# Design review of a nanobody against an excisionase family protein

The target was an excisionase family DNA binding protein from Actinomycetes.

Target sequence: MNEWLTVDLVAQRVNRHKVTVRRALESGEMHGHQTGRGGRWSVAAAAIDAWVQGIDGVDACGCAKARGVP

Starting nanobody, numbered sequentially along the chain: EVQLVESGGGVVQPGGSLRLSCAASGFTISSAVMYWYRQAAGIERELIASILRNGKTLYVDSVKGRFTISRDNSENTMYLQMNSLRAEDTGLYYCTAYDLGDGGGGHSGVFYWGQGTLVTVSS

Predicted complex (target, then binder):
């Protein structure tokens, strides 16, 4: 199972300010999910590692799986 | 209804160029992170390029310097300029969108996929 972190936990894990983490999530630089309307962010641990490495983490959680694509 | 329609694929020789287009409808592409994926026969599809909501671009090493992702917000269309094509670039190219929205509208956090356009690089 993927470990899922809140913005606060991401900030602690990478030793960065919450504002920096939230900005990265909102731009898409860090791949994450907002759960619920206007909701909190949930971030897979592998997406955080990708962000630290400067690569796109979109495939870290399998959420981009294509419906009906051959 | 959200749609992504790829076009511009074809058969080219090594060293050639192609420009792929991804016309979007049903959402505003500036609110999404847009991606190009490709899938060669017998291989899982791979992400090759990203254009973020703020316009920043990211590429995998195998295409860096040869491919350029861009978008035209007024045409609601994303592009992939592919130069210096190699046989290993052969595959089905998909545009995708991860729509983060502007704080509403019910499309936030949703992935959309096109049906793909085929690129064949053959000597």
């Amino acid at each position: 199972m993927n470990e899922w972190l809140t913005v606060d936990l991401v900030a602690q894990r990478v030793n960065r300010h919450k504002v920096t983490v939230r900005r990265a999530l909102e731009s898409g630089e860090m791949h994450g999910h907002q759960t619920g309307r206007g909701g909190r962010w949930s971030v897979a641990a592998a997406a955080i590692d990708a962000w630290v490495q400067g690569i796109d983490g979109v495939d870290a959680c399998g959420c981009a799986k294509a419906r009906g694509v051959p | 209804e959200v749609q992504l329609v790829e076009s511009g694929g074809g058969v080219v020789q090594p060293g050639g160029s192609l420009r792929l287009s991804c016309a979007a409808s049903g959402f505003t592409i500036s609110s999404a992170v847009m991606y190009w994926y490709r899938q060669a026969a017998g291989i899982e599809r791979e992400l090759i390029a990203s254009i973020l909501r703020n316009g920043k671009t990211l590429y995998v090493d195998s295409v860096k310097g040869r491919f350029t992702i861009s978008r035209d917000n007024s045409e609601n269309t994303m592009y992939l300029q592919m130069n210096s094509l190699r046989a290993e670039d052969t595959g089905l190219y998909y545009c995708t969108a991860y729509d983060l929205g502007d704080g509403g509208g019910g499309h936030s956090g949703v992935f959309y996929w096109g049906q793909g356009t085929l690129v064949t690089v053959s000597s």

All structures and binding effects described here were predicted by computation, and none was measured.

(1) The edit L52E, in CDR2, made predicted affinity fall sharply from that of the starting design, which remained the reference. Leu52 had rested against target Gly28 and Glu29, whereas the mutant could not be placed reliably on the target. A carboxylate here was probably repelled by the target's nearby Glu29 and Asp56.

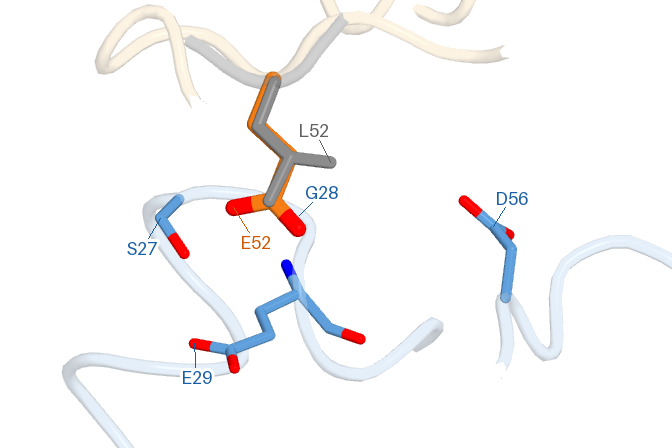
L52E laid onto the earlier design's pose, with the old side chain in gray, the new one in orange and target Ser27, Gly28, Glu29 and Asp56 in blue. Each close-up shows one of several predicted models, with close polar atoms joined by dashes; only those that persist from model to model count as bonds in the text.

(2) With K56L, also in CDR2, predicted affinity was essentially unchanged, and the reference stood. Lys56 had formed a salt bridge with target Glu29, which leucine only grazed. The ion pair apparently contributed little, as is common when water competes for both charges.

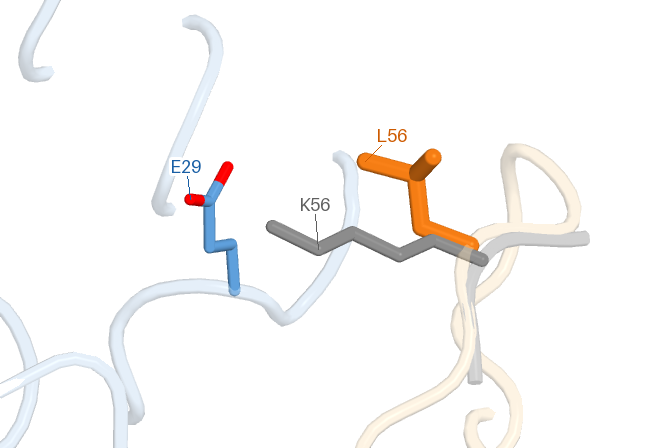
K56L beside target Glu29.

(3) Predicted affinity fell steeply with Y98S in CDR3, and the edit was dropped. Tyr98 had lain against target His31 and hydrogen-bonded to His33 and the backbone of Gly32. No dependable binding arrangement emerged for the mutant. Serine kept a hydroxyl but presumably lacked the reach and broad surface of the ring.

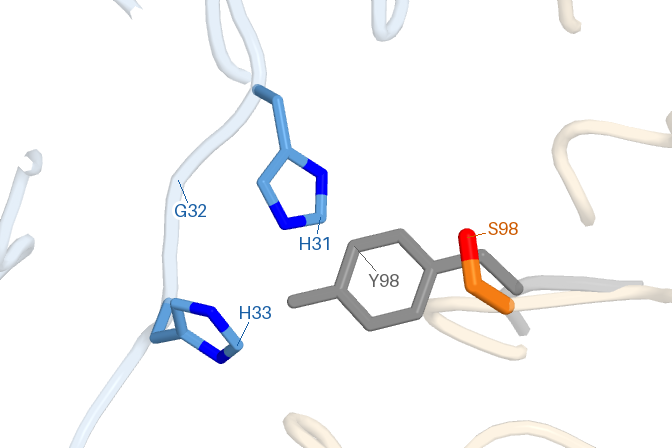
Y98S laid onto the earlier design's pose, with target His31, Gly32 and His33.

(4) Y35K, in CDR1, caused a large fall in predicted affinity and was discarded. Tyr35 had packed against target Asp56 and Val58, while the lysine mutant had no convincing position on the target. A positive charge near an aspartate might seem attractive, but the ring's packing probably mattered more here.

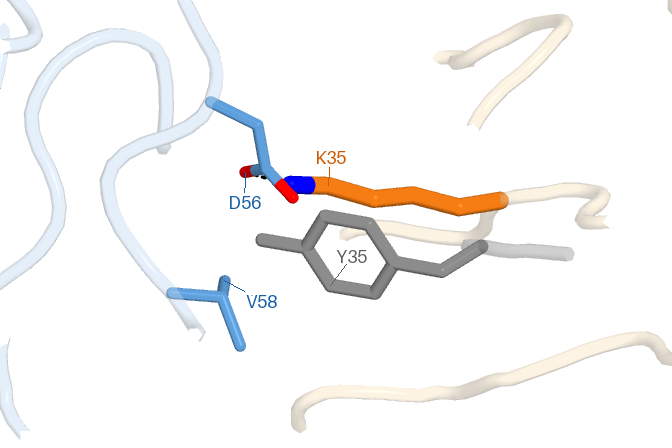
Y35K with target Asp56 and Val58.

(5) Predicted affinity rose with L52H in CDR2, and this mutant became the reference. His52 preserved leucine's packing against target Gly28 and Glu29 and added a hydrogen bond to Asp56. Around it, binder Val33 gained contact with target Gly28, binder Asn54 bonded to target Glu29, and binder Leu58 reached target Gly54. Histidine likely suited this acidic patch because it could fill the space and donate a hydrogen bond without bringing negative charge.

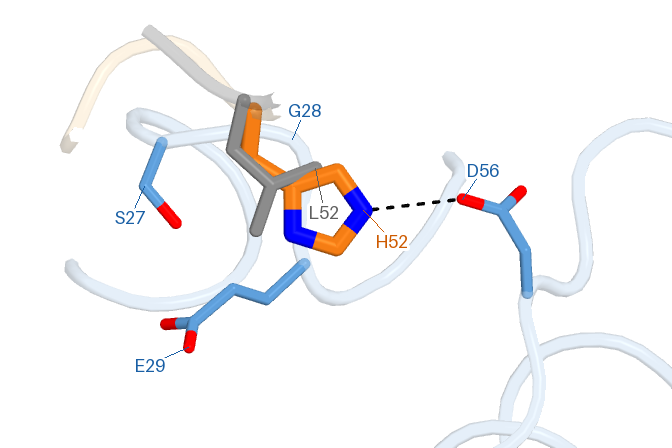
L52H among target Ser27, Gly28, Glu29 and Asp56.

(6) When L58R was added in CDR2, predicted affinity rose, and the edit was carried forward. Leu58 had simply packed against target Gly54, Ile55 and Asp56. Arginine still lay along the first two, but also formed a salt bridge with Asp56 and hydrogen bonds to the target backbone at Glu29, Gly54 and Ile55. Its positively charged tip, with several donors, seemed well matched to two loops offering carbonyl oxygens and acidic side chains.

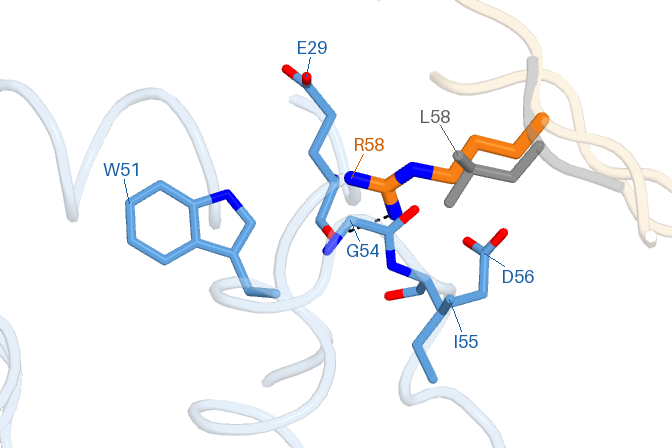
L58R with target Glu29, Trp51, Gly54, Ile55 and Asp56.

(7) The CDR2 edit S50N lowered predicted affinity and was not kept. Asparagine hydrogen-bonded to target Asp56, as serine had. However, binder His52 lost its own bond to Asp56, and binder Arg58, while newly packing there, lost its bonds to the target backbone at Glu29 and Ile55. The larger side chain probably crowded its neighbours.

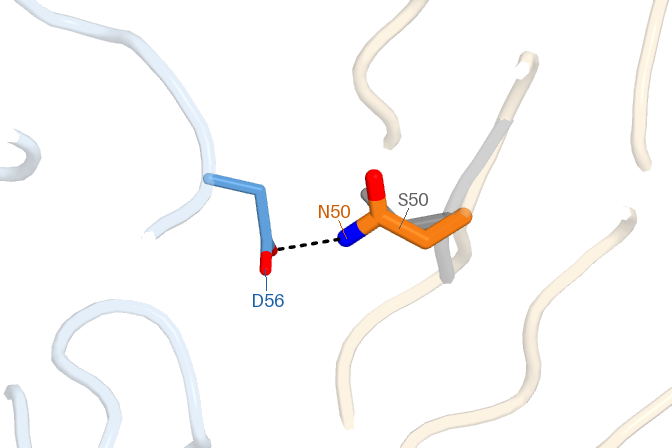
S50N next to target Asp56.

(8) With R58Q in CDR2, predicted affinity fell sharply, so arginine stayed. Glutamine packed against target Ile55 and Asp56 and bonded to the backbone of Gly54 and Asp56. The salt bridge was gone, as were the bonds to the target backbone at Glu29 and Ile55. A shorter, neutral amide apparently could not tie the two loops together.

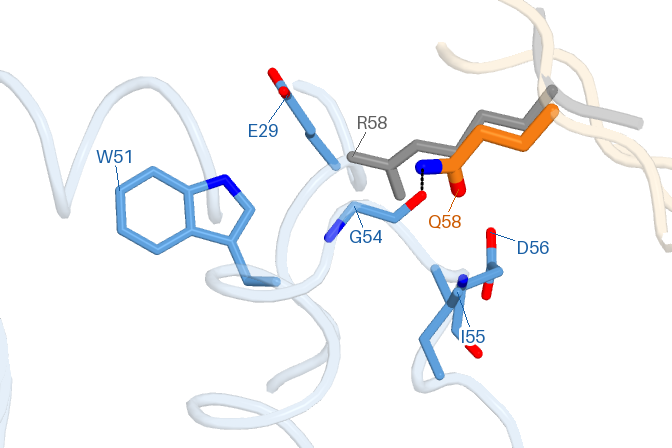
R58Q with target Glu29, Trp51, Gly54, Ile55 and Asp56.

(9) L100H, in CDR3, brought a fall in predicted affinity and was set aside. Leu100 had touched only target Trp41. Histidine kept that contact, added packing against target Glu26 and Gln34, and hydrogen-bonded to Gln34 through both side chain and backbone. Binder Val33 lost contact with target Gly28, but the contacts did not clearly explain the fall. Burying a polar ring may have cost more than the new bonds returned.

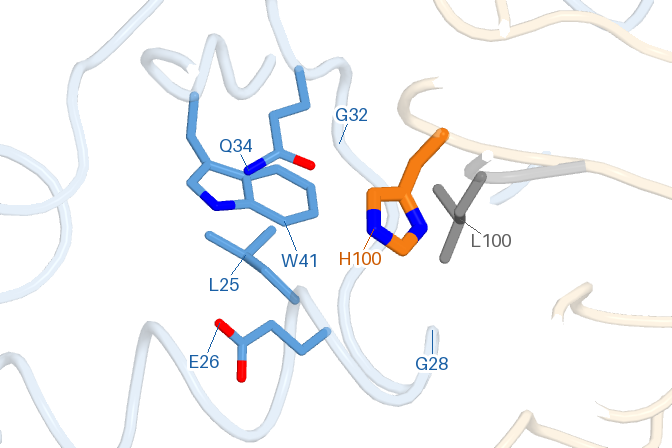
L100H amid target Leu25, Glu26, Gly28, Gly32, Gln34 and Trp41.

(10) For the CDR3 mutant Y98Q, predicted affinity fell, leaving the reference in place. Glutamine only brushed target His31 and reproduced neither of tyrosine's bonds to Gly32 and His33. Target Glu29 also lost its hydrogen bond with binder Asn54 and gained a salt bridge with binder Arg58. Together with Y98S, this suggested that a polar group could not replace the aromatic ring.

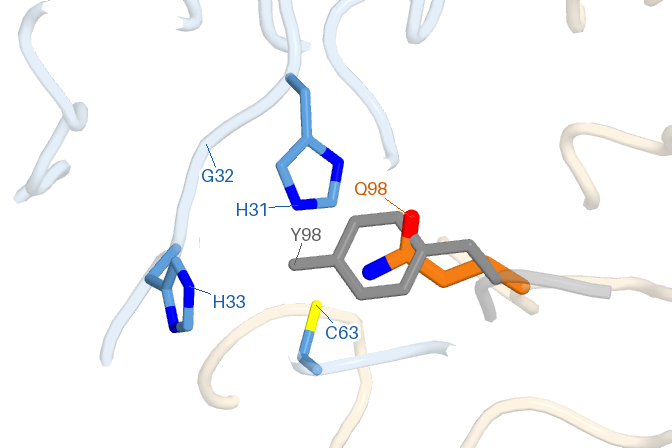
Y98Q with target His31, Gly32, His33 and Cys63.

(11) N54Q in CDR2 and S108Q in CDR3 together lowered predicted affinity, and neither was retained. Gln54 stayed against target Ser27 but lacked asparagine's hydrogen bond to Glu29. Ser108 had packed against target Gln34 and bonded to its backbone, whereas Gln108 bonded to that residue's side chain and to the backbone of target Arg37. The lost Glu29 bond was a plausible cause, though neither edit was tested alone.

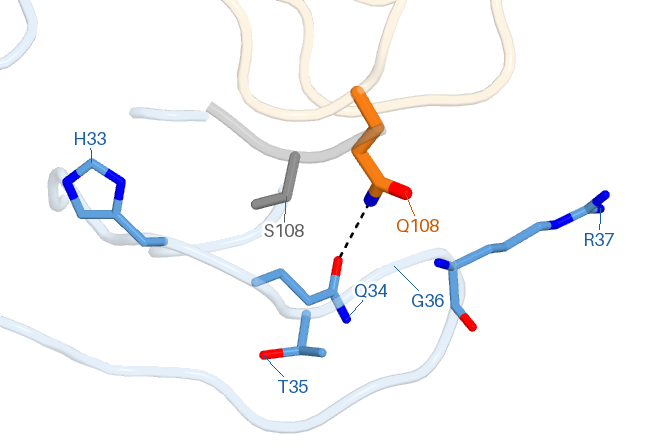
S108Q along target His33, Gln34, Thr35, Gly36 and Arg37.

(12) Predicted affinity held about level with D102S in CDR3, and the reference kept Asp102. Neither side chain made a lasting contact with the target, which probably explained the indifference. Binder Trp113 gained packing against target Ala66, with no evident benefit.

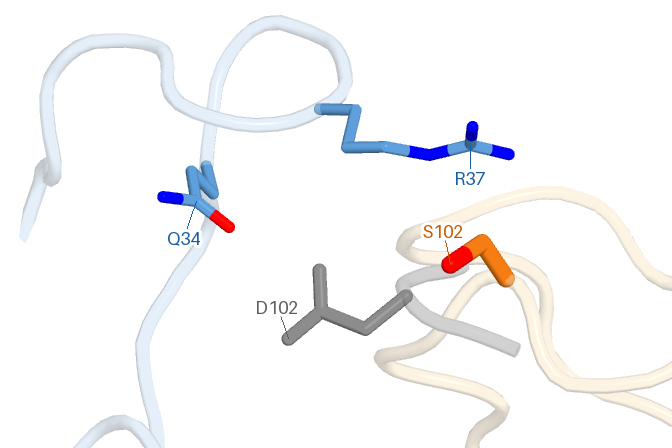
D102S with target Gln34 and Arg37.

(13) On the CDR2 reversion H52L, predicted affinity fell, and histidine was retained. Leucine still covered target Gly28 and Glu29 but could not hydrogen-bond to Asp56. Binder Asn54 also lost its bond to target Glu29, and binder Arg58 lost both its packing and its backbone bond at target Gly54. His52 thus appeared to support its neighbours' contacts as well as making its own.

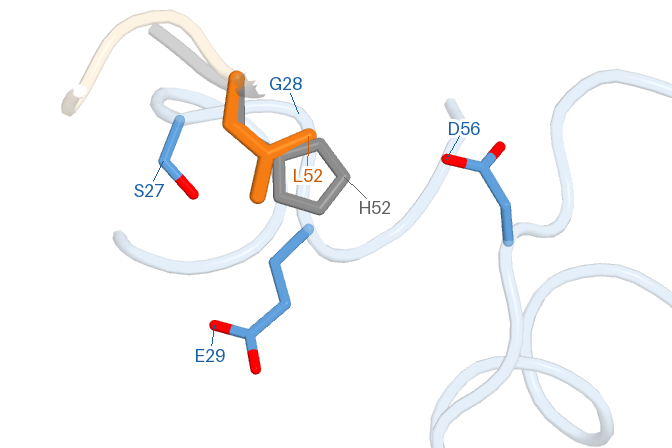
H52L with target Ser27, Gly28, Glu29 and Asp56.

(14) Pairing R58L in CDR2 with H107Y in CDR3 made predicted affinity fall, and both edits were dropped. Leu58 packed against target Gly54, Ile55 and Asp56 without arginine's salt bridge or hydrogen bonds, while binder Leu47 gained contact with target Val58. Neither residue at binder position 107 engaged the target steadily. Losing arginine was therefore the likelier cause, although this mutant did not isolate it.

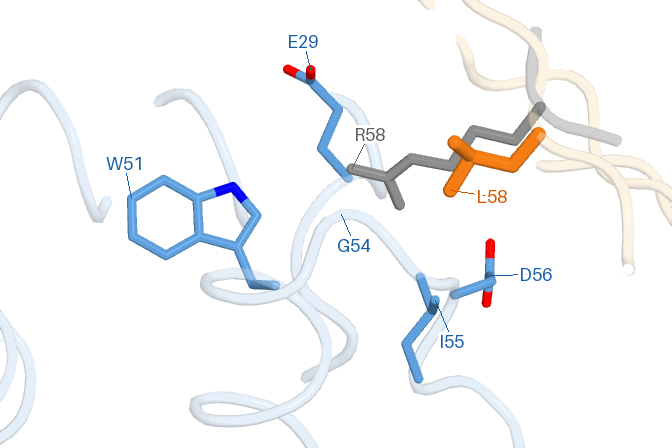
R58L with target Glu29, Trp51, Gly54, Ile55 and Asp56.

(15) With G104E and F111M, both in CDR3, predicted affinity rose, giving a new reference. Gly104 had scarcely reached target Arg37, whereas glutamate lay against it and formed a salt bridge. Met111 kept phenylalanine's packing with target Val58 and Ala64 but not with Cys63, and binder Tyr35 regained contact with target Asp56. The new charge pair offered a reasonable explanation, but the credit could not be divided between the edits.

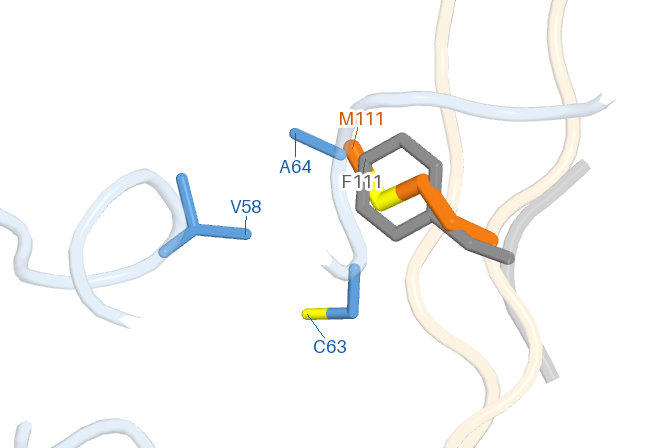
F111M with target Val58, Cys63 and Ala64.

(16) The CDR3 edits Y98W and L100V jointly raised predicted affinity, and both entered the reference. Trp98 gave up tyrosine's hydrogen bonds but packed more widely, against target His31, His33, Val58 and Ala64. Val100 lost leucine's contact with target Trp41 and made no steady replacement. Elsewhere, target Arg37 gained a salt bridge from binder Asp102 and a bond from the backbone of binder Glu104, and binder His107 bonded to target Gln34. Binder Val33 and Met111 parted from target Gly28 and Val58, respectively. Broader aromatic packing and a resettled loop may both have helped, with each edit's share unknown.

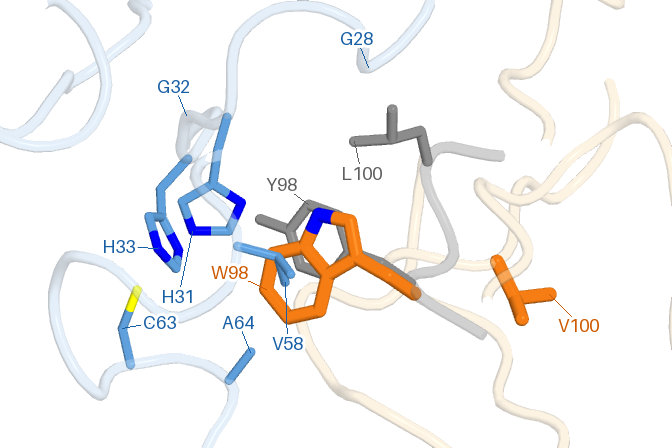
Y98W and L100V with target Gly28, His31, Gly32, His33, Val58, Cys63 and Ala64.

(17) Predicted affinity fell with H52A in CDR2, and the reference was unchanged. Alanine only skimmed target Ser27, Gly28 and Glu29, losing histidine's packing and its bond to Asp56. Binder Arg58 now packed against target Asp56 without the salt bridge and lost its backbone bond to Ile55, while binder His107 lost its bond to target Gln34. New contacts from binder Val33 to target Gly28 and binder Tyr35 to target Asp56 did not compensate. A methyl group was probably too small to hold this network in place.

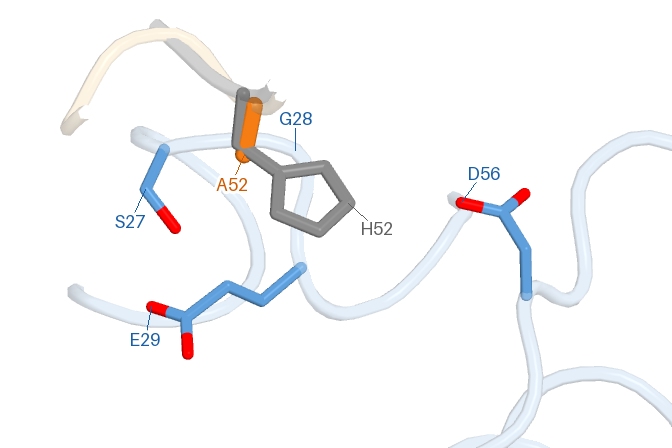
H52A with target Ser27, Gly28, Glu29 and Asp56.

The best design overall was mutant 16, carrying L52H, L58R, Y98W, L100V, G104E and F111M. Its predicted affinity was far above that of the start, and its interface was modelled with confidence.

Final sequence: EVQLVESGGGVVQPGGSLRLSCAASGFTISSAVMYWYRQAAGIERELIASIHRNGKTRYVDSVKGRFTISRDNSENTMYLQMNSLRAEDTGLYYCTAWDVGDGEGGHSGVMYWGQGTLVTVSS

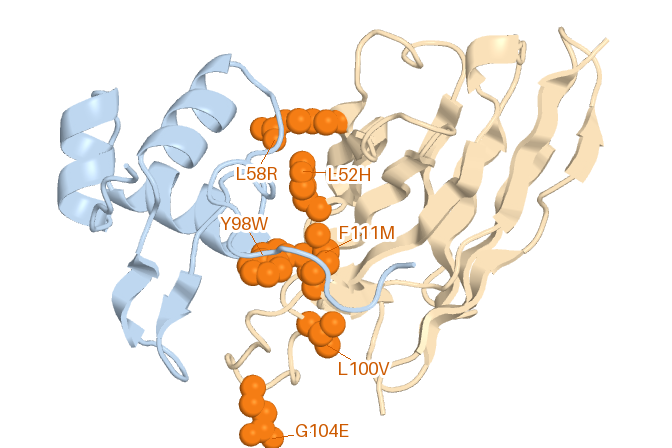
The whole final complex, with the target in pale blue, the binder in pale orange and the side chains that differ from the start as orange spheres.

Against the target's acidic loops around Glu29 and Asp56, the predictions favored closely fitted hydrogen-bond donors in CDR2: histidine at 52, arginine at 58 and a small serine at 50. Binder Asn54 bonded to the same patch, though it was never varied alone. Placement seemed to matter more than positive charge itself, since binder Lys56 was dispensable and lysine was strongly disfavored in place of Tyr35.

Over target His31 and His33, the predictions favored a large aromatic side chain at binder position 98, with tryptophan alongside Val100 the best combination tried. Toward target Arg37, the favored design presented the acidic Glu104 and Asp102, although Glu104 arrived only together with Met111, and Asp102 was tested only before its salt bridge formed. Binder Met111 and Trp113 supplied nonpolar packing across target Ala64, Ala66 and Val69. Binder Tyr37 bonded to target Asp59, and binder Arg53 to the target backbone at Glu26 and Ser27, but like Trp113 they were never varied.

The predictions argued against an acidic or very small residue at binder position 52, the larger asparagine at 50, a neutral replacement at 58, histidine at 100, and removal of the ring at 35 or 98. They tended to favor edits that added interactions while preserving the binder's hydrogen bonds and salt bridge around target Asp56.